Redesigning a nanobody against a DUF4325 domain

The surface this nanobody covers lies near the start of the target chain, where two helical stretches and the loop between them present a mix of greasy side chains, acidic side chains and exposed backbone. The target is a DUF4325 domain-containing protein from Planctomycetia. Every structure and every effect on binding described here is predicted by computer, and none has been measured.

Target sequence: MTPIRVVELIGPVCVDPEDGAVLCQQTHTALAQGACAILDFSGVRTLTSSFLNSAVSCLFANFSVDALSQRLNWTGLDSTDEKLVHLVLKNAARYYNATPDQQAAILSASNRALED

Starting nanobody: QVQLVESGGGLVQAGGSLRLSCAASGFTVSTANMAWYRQAPGKEREWVAAIYGDTGRTKYADSVKGRFTISRDNAKNTVYLQMNSLKPEDTAVYYCYVYLLTAYWGQGTQVTVSA

Computed backbone of the complex, before any changes:
């Protein structure tokens, strides 16, 4: 099992949701085959929540939060980008474990509130 | 087994053009996410361009945007890099790349752009 080097697949600028979807598909393929996935962000210069949200959305739709927490790993992030990834994962985990009504409420609340 | 074989490199004057080929075997290029990299002497490898199998969408490094075009011929299982308006700064060994649960690299093809 070899890390997915994001800079090799996407390049150093990771901002577009379409690029996030490419990473999501590649990660999904590894997880669907029973492997662990390691996402290595070494060499990535620019990283946005738009890219990251798209990079994880199909994973939460297809795998449990427990499976992702055990089998999806992140490396090569500086402290700012680690916080961004953590926020994206926390919000996605909350969103996909909730009922449809709870999901709507979470989306409304996150638009108005700042996380600590 | 997965193999990538680059060809088409050579010596060209600044302003000229070259077309690189990456012949792939052991997998189907039409469904793969593939990229070109380059490495100049004494420097790190630099991502150049990618083509994504899901949509055929292409992406380019800023340094080559508008001059280089990545494409593929699914019948020949081959990815191409058309390089126009070449500059001495483009001098490097060019590598083809694919990720299929692990990274695979070709052996590279030399491109030399003279002033």
């Amino acid at each position: 099992m070899t890390p997915i080097r994001v800079v090799e697949l996407i390049g150093p600028v990771c901002v577009d949701p379409e690029d996030g979807a490419v990473l999501c598909q590649q990660t999904h393929t590894a997880l669907a085959q029973g492997a662990c996935a390691i996402l290595d962000f070494s060499g990535v210069r620019t990283l946005t929540s738009s890219f990251l949200n798209s990079a994880v959305s199909c994973l939460f739709a297809n795998f449990s939060v427990d499976a992702l927490s055990q089998r999806l790993n992140w490396t090569g992030l500086d402290s700012t980008d680690e916080k961004l990834v953590h926020l994206v994962l926390k919000n996605a985990a909350r969103y996909y474990n909730a009922t449809p009504d709870q999901q709507a409420a979470i989306l409304s609340a996150s638009n108005r509130a700042l996380e600590d | 087994q997965v193999q990538l074989v680059e060809s088409g490199g050579g010596l060209v004057q600044a302003g000229g053009s070259l077309r690189l080929s990456c012949a792939a075997s052991g997998f189907t290029v039409s469904t793969a996410n593939m990229a070109w990299y380059r490495q100049a002497p004494g420097k790190e490898r630099e991502w150049v361009a990618a083509i994504y199998g899901d949509t055929g969408r292409t992406k380019y490094a800023d340094s080559v945007k508008g001059r280089f075009t990545i494409s593929r011929d699914n019948a020949k299982n081959t990815v191409y890099l058309q390089m126009n308006s070449l500059k001495p700064e483009d001098t490097a060994v060019y590598y083809c790349y694919v990720y299929l649960l692990t990274a695979y690299w070709g052996q590279g093809t030399q491109v030399t752009v003279s002033a």

Residues are numbered sequentially along each chain, without an antibody numbering scheme. The nanobody, or binder, initially touches the target with all three of its variable loops (CDR1, CDR2 and CDR3) and with framework residues Tyr37, Trp47 and Trp105. Each round makes one swap in the running best and is compared with it.

Round 1. What does Ala103→His do in the binder's CDR3?

Result: The swap is expected to hurt. Ala103 only grazes the target's Glu8, and with histidine the model finds no convincing way to dock the binder. The larger ring may not fit there. The starting design remains the running best.

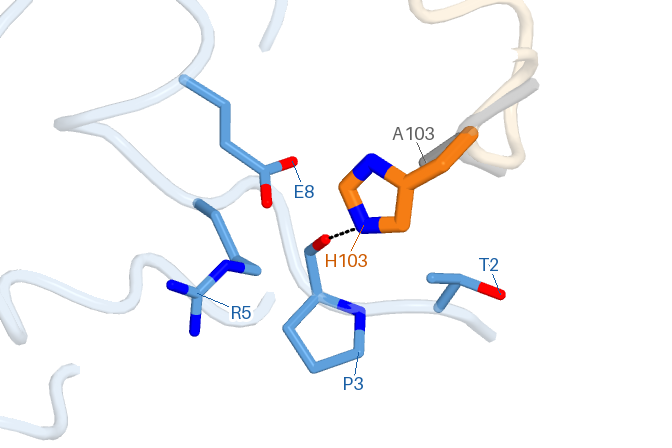
Ala103→His near target Thr2, Pro3, Arg5 and Glu8, with the old side chain gray, the new one orange and the target's residues blue. These views use one predicted model apiece and draw its polar contacts as dashes; only those that persist from model to model count as bonds in the text.

Round 2. How does the binder respond to Tyr52→His in CDR2?

Result: Predicted affinity is much lower. Tyr52 hydrogen-bonds to the backbone of the target's Leu9 and packs against Leu9 and Val22, whereas the histidine variant has no reliable pose. Histidine can also form hydrogen bonds, but it is shorter and probably cannot reach the same partner.

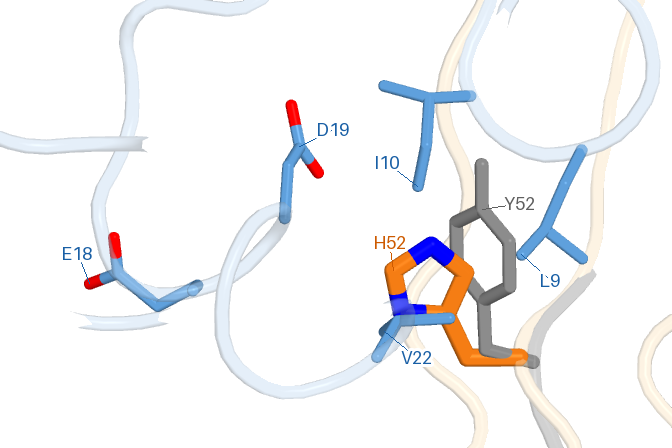
Tyr52→His, laid onto the earlier design's pose, with target Leu9, Ile10, Glu18, Asp19 and Val22.

Round 3. What about a purely hydrophobic side chain, with Tyr52→Leu?

Result: This is expected to be a far weaker binder. Leucine could in principle suit the target's greasy Leu9 and Val22, but it has no hydroxyl to offer the backbone, and no dependable complex emerges. Hydrophobic character alone seems insufficient.

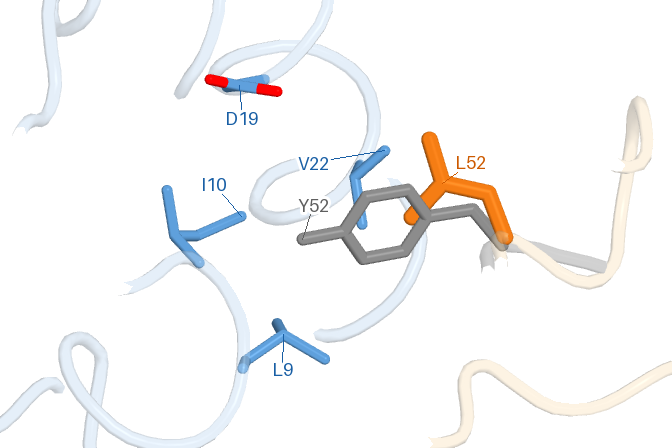
Tyr52→Leu, laid onto the earlier design's pose, with target Leu9, Ile10, Asp19 and Val22.

Round 4. And if the side chain is cut back, with Tyr52→Ala?

Result: By the model, the design is much less likely to bind. Alanine gives up both the ring and the hydroxyl, and the pose again becomes uncertain. The running best keeps its tyrosine.

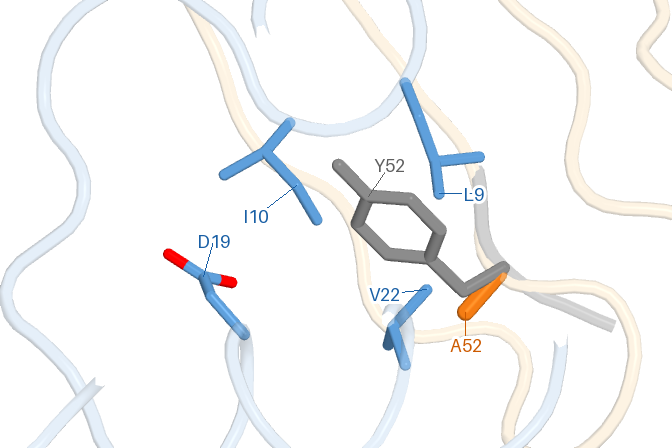
Tyr52→Ala, laid onto the earlier design's pose, with target Leu9, Ile10, Asp19 and Val22.

Round 5. What follows from Asp54→Asn, which removes a charge from CDR2?

Result: The modelled interface deteriorates. Asp54 has no steady contact with the target, yet the asparagine variant cannot be placed with confidence. The contacts do not explain this, and Asp54 stays.

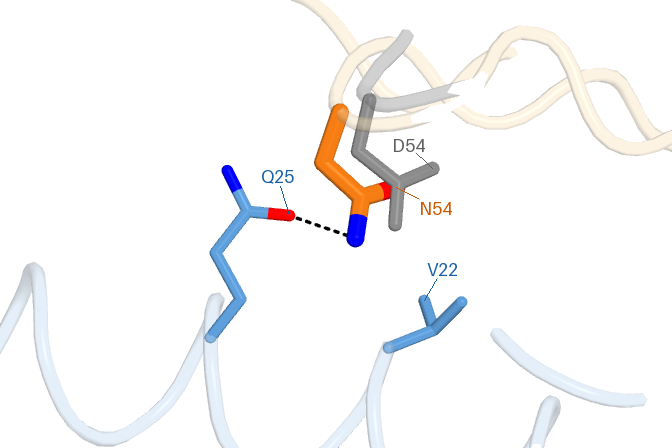
Asp54→Asn, with target Val22 and Gln25.

Round 6. How does Leu101→Asp fare in CDR3?

Result: Predicted affinity is higher, and this becomes the running best. Leu101 packs against the target's Gln33, while aspartate makes no lasting contact. Next door, the binder's Thr102 gains packing against the target's Thr2. A charged side chain may be more comfortable facing water here, letting the loop settle differently.

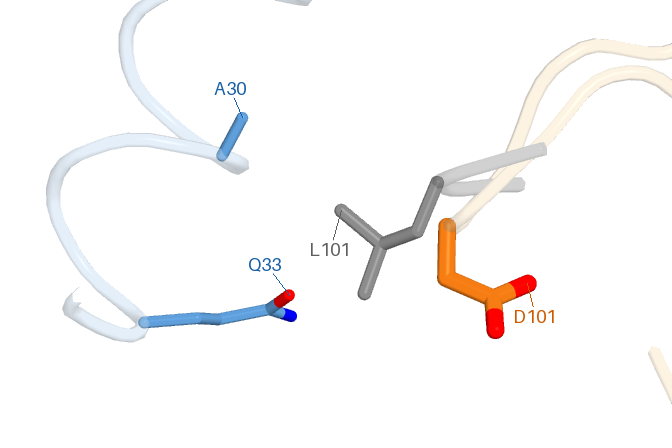
Leu101→Asp, with target Ala30 and Gln33.

Round 7. With Asp101 in place, what does Tyr52→His do?

Result: It is expected to hurt badly, as before. In the running best, Tyr52 bonds to the backbone of the target's Leu9 and rests on Val22. Histidine again leaves no trustworthy pose, so the CDR3 change does not appear to compensate.

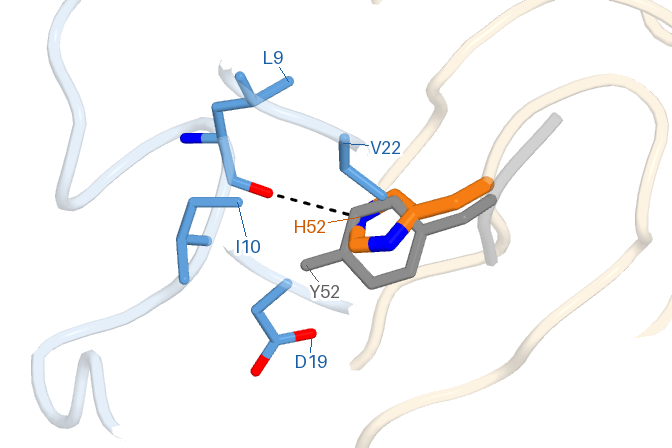
Tyr52→His in the Asp101 design, with target Leu9, Ile10, Asp19 and Val22.

Round 8. How does Ala103→His behave in that same background?

Result: The modelled interface deteriorates sharply. Alanine's faint touch on the target's Glu8 gives way to an uncertain pose. A residue that contributes little contact may still matter by being small, and Ala103 is kept.

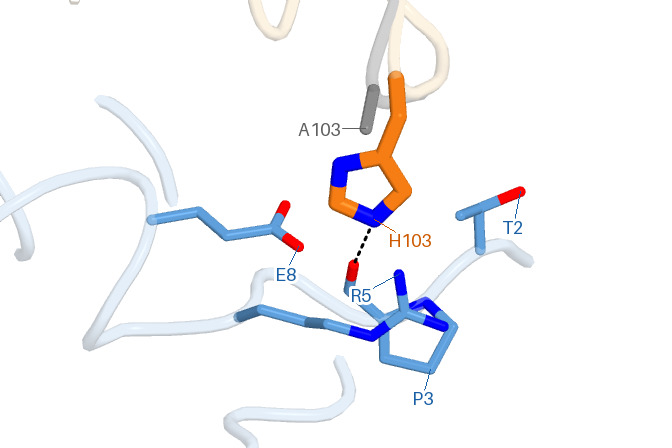
Ala103→His in the Asp101 design, with target Thr2, Pro3, Arg5 and Glu8.

Round 9. What happens with Tyr97→Leu at the base of CDR3?

Result: The design is expected to be a stronger binder, and Leu97 joins Asp101 in the running best. Both side chains pack against the target's Glu8, so the visible changes lie elsewhere. The binder's Tyr99 gains packing on Glu8 and Leu9 and a hydrogen bond to the backbone of Arg5, while Thr102 loses its hydrogen bond to Thr2. The smaller leucine plausibly makes room for CDR3 to sit differently against the target.

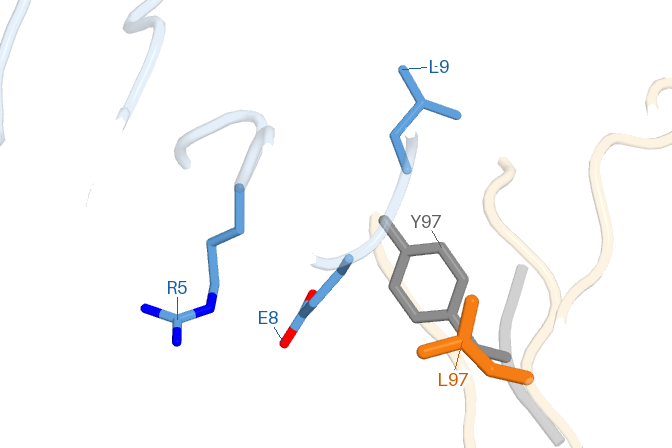
Tyr97→Leu, with target Arg5, Glu8 and Leu9.

Round 10. What is the effect of Asn33→Ala in CDR1?

Result: Predicted affinity is lower, so Asn33 stays. Asparagine packs against the target's Leu9, which alanine hardly reaches. Even a polar side chain can supply useful packing, and shortening this one probably leaves a gap.

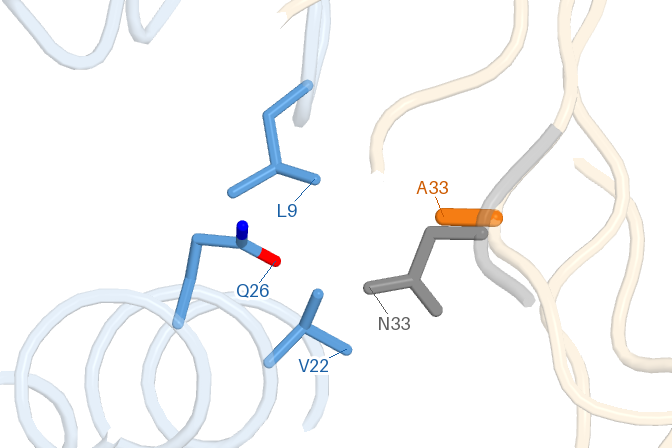
Asn33→Ala, with target Leu9, Val22 and Gln26.

Round 11. How does a positive charge fare in CDR2, with Tyr52→Arg?

Result: The design is less likely to bind, by the model, and is set aside. Arginine trades tyrosine's contacts with the target's Leu9 backbone and Val22 for a hydrogen bond to the Ile10 backbone and a salt bridge with Asp19. The binder's Arg57 also gains a salt bridge, with Asp16. However, three binder residues lose packing: Asn33 on Leu9, Tyr37 on Glu8 and Arg57 on Glu18. Arginine's reach and charge may explain why it keeps a pose, but the new pairings apparently do not repay the looser fit.

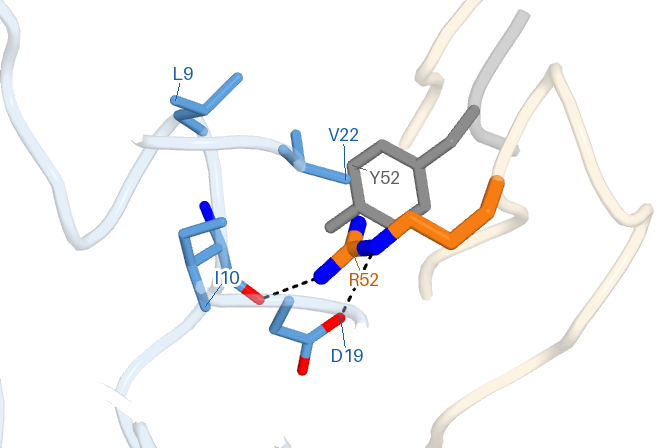
Tyr52→Arg, with target Leu9, Ile10, Asp19 and Val22.

Round 12. What does a larger side chain do in CDR1, with Asn33→Tyr?

Result: The swap is expected to hurt greatly. Asparagine's packing on the target's Leu9 is replaced by no credible pose at all. Taken with the alanine variant, this suggests a space that suits a medium side chain and is too tight for tyrosine.

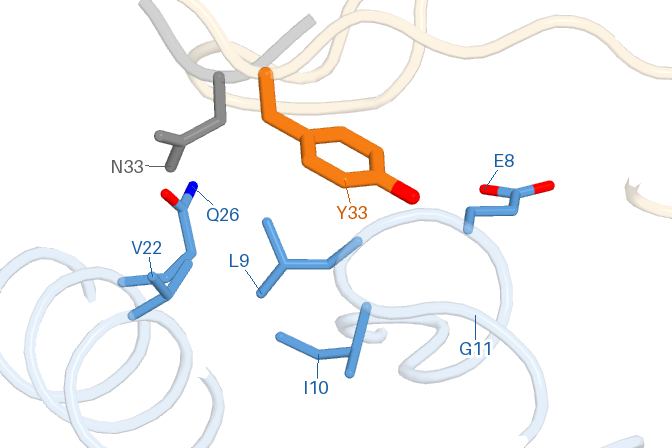
Asn33→Tyr, with target Glu8, Leu9, Ile10, Gly11, Val22 and Gln26.

Round 13. What comes of exchanging one basic residue for another, with Lys59→Arg in CDR2?

Result: Predicted affinity is far lower, and Lys59 is retained. Both side chains hydrogen-bond to the backbone of the target's Ile10 and Val13, pack on Asp19 and form a salt bridge with it. The contacts therefore do not account for the drop. One possibility is that lysine's compact tip fits among these partners better than arginine's broad, flat one.

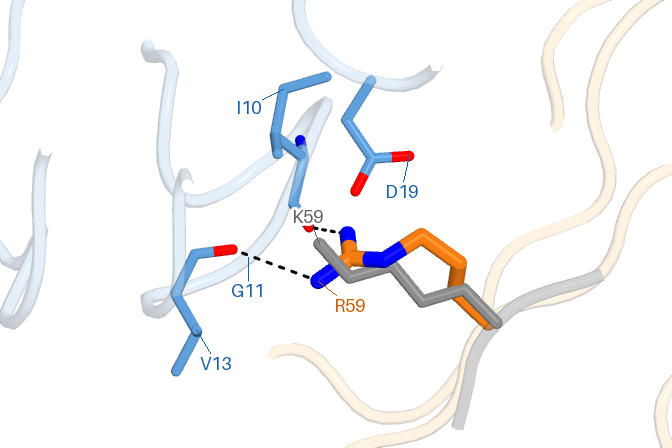
Lys59→Arg, with target Ile10, Gly11, Val13 and Asp19.

Round 14. What if a CDR2 side chain is removed altogether, with Asp54→Gly?

Result: Predicted affinity is essentially unchanged, and the running best keeps Asp54. Neither residue holds a steady contact with the target. Since glycine is tolerated, loss of charge alone is an unlikely explanation for the earlier asparagine result.

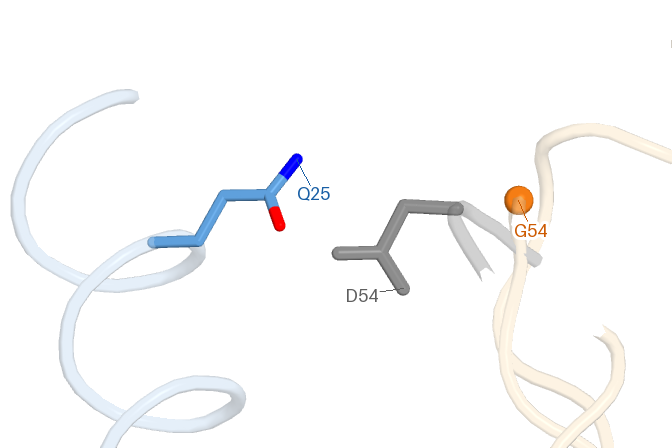
Asp54→Gly, with target Gln25.

Round 15. How does the design respond to Tyr99→Thr in CDR3?

Result: The modelled interface improves, and Thr99 is carried forward with Leu97 and Asp101. Tyr99 packs on the target's Ile4, Glu8, Leu9 and Gln26 and hydrogen-bonds to the Arg5 backbone. Threonine keeps only the packing on Leu9 and Gln26, so extra contacts cannot explain the gain. Its short, branched side chain may fill this spot without the crowding that a ring brings.

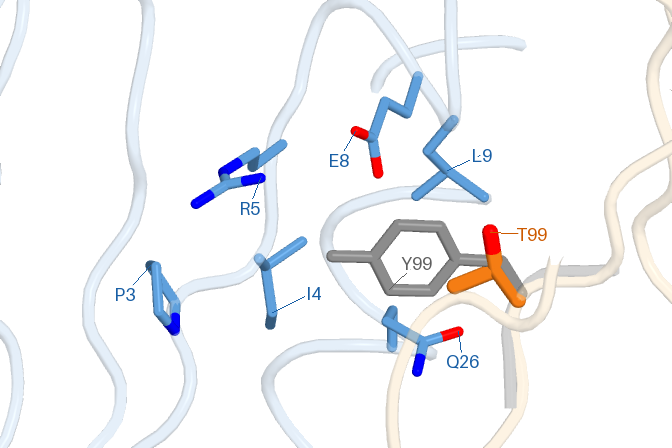
Tyr99→Thr, with target Pro3, Ile4, Arg5, Glu8, Leu9 and Gln26.

Round 16. What does Leu97→Ser do at the base of CDR3?

Result: The variant is expected to be a much weaker binder, so Leu97 stays. By now leucine only brushes the target's Glu8, and serine has no steady contact. So small a loss hardly explains so large an effect. Leucine may provide hydrophobic support for the binder's own loop, with less bulk than tyrosine.

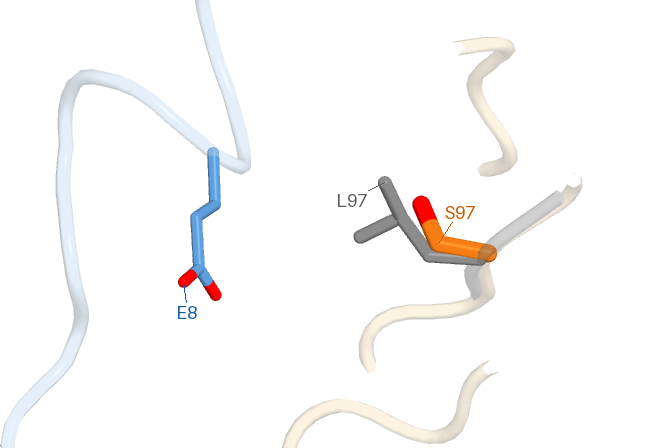
Leu97→Ser, with target Glu8.

Round 17. What is the effect of Thr99→Ala in CDR3?

Result: By the model, binding becomes far less likely, and Thr99 is kept. Threonine packs against the target's Leu9 and Gln26, while alanine scarcely touches either. The position seems to need enough bulk to reach both, though less than tyrosine brings.

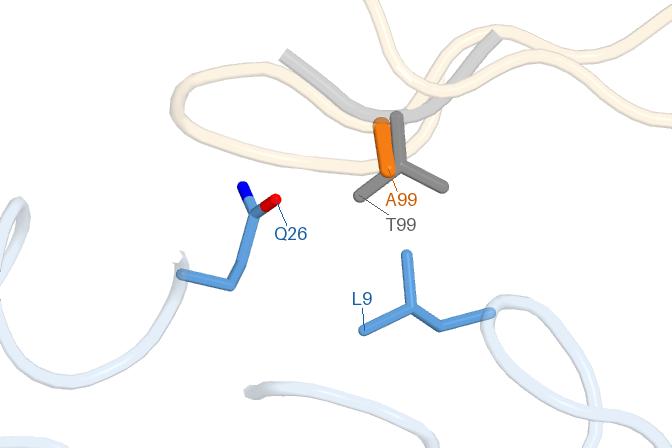
Thr99→Ala, with target Leu9 and Gln26.

The best design overall comes from round 15 and carries Tyr97→Leu, Tyr99→Thr and Leu101→Asp, all in CDR3. Its modelled interface is confident, and its predicted affinity is much higher than that of the starting nanobody.

Final nanobody: QVQLVESGGGLVQAGGSLRLSCAASGFTVSTANMAWYRQAPGKEREWVAAIYGDTGRTKYADSVKGRFTISRDNAKNTVYLQMNSLKPEDTAVYYCLVTLDTAYWGQGTQVTVSA

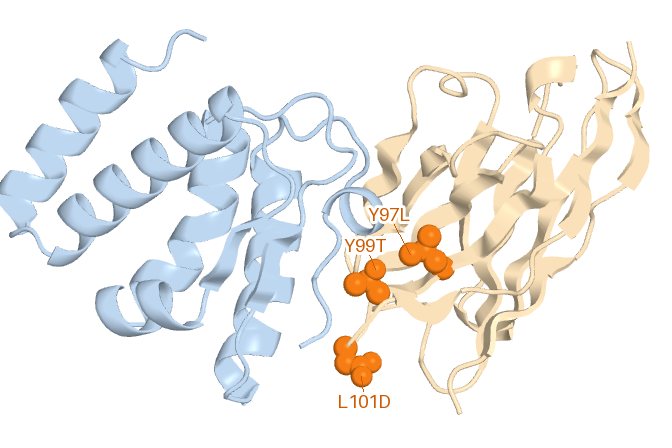
The whole final complex, with the target pale blue, the binder pale orange and the side chains that differ from the start shown as orange spheres.

What does this target want from a binder? The predictions favor close packing around its Leu9, hydrogen bonds to its exposed backbone and positive charge beside its Asp19. On the binder, that means tyrosine at 52 to bond to the Leu9 backbone and pack on Leu9 and Val22, a medium side chain such as asparagine at 33, and a compact one such as threonine at 99, between Leu9 and Gln26. Lysine is favored at 59, where it meets Asp19 and the backbone of Ile10 and Val13. Within CDR3, the predictions also prefer leucine at 97, aspartate over leucine at 101 and a small residue at 103.

Other binder positions contribute in the final model but were never swapped, so their preferences are untested. Tyr37 bonds to the backbone of the target's Val7 and Glu8, Trp47 covers Ile10, Gly11 and Pro12, and Trp105 packs on Glu8. Arg57 pairs with Asp19, the Leu100 backbone bonds to Gln26, and Thr102 rests on Thr2.

The predictions argue against replacing the binder's Tyr52, putting arginine at 59 or asparagine at 54, placing bulky rings at 33, 97, 99 or 103, and shrinking 33, 97 or 99 too far. On this surface, they tend to favor a side chain of fitting size over one that simply makes more contacts.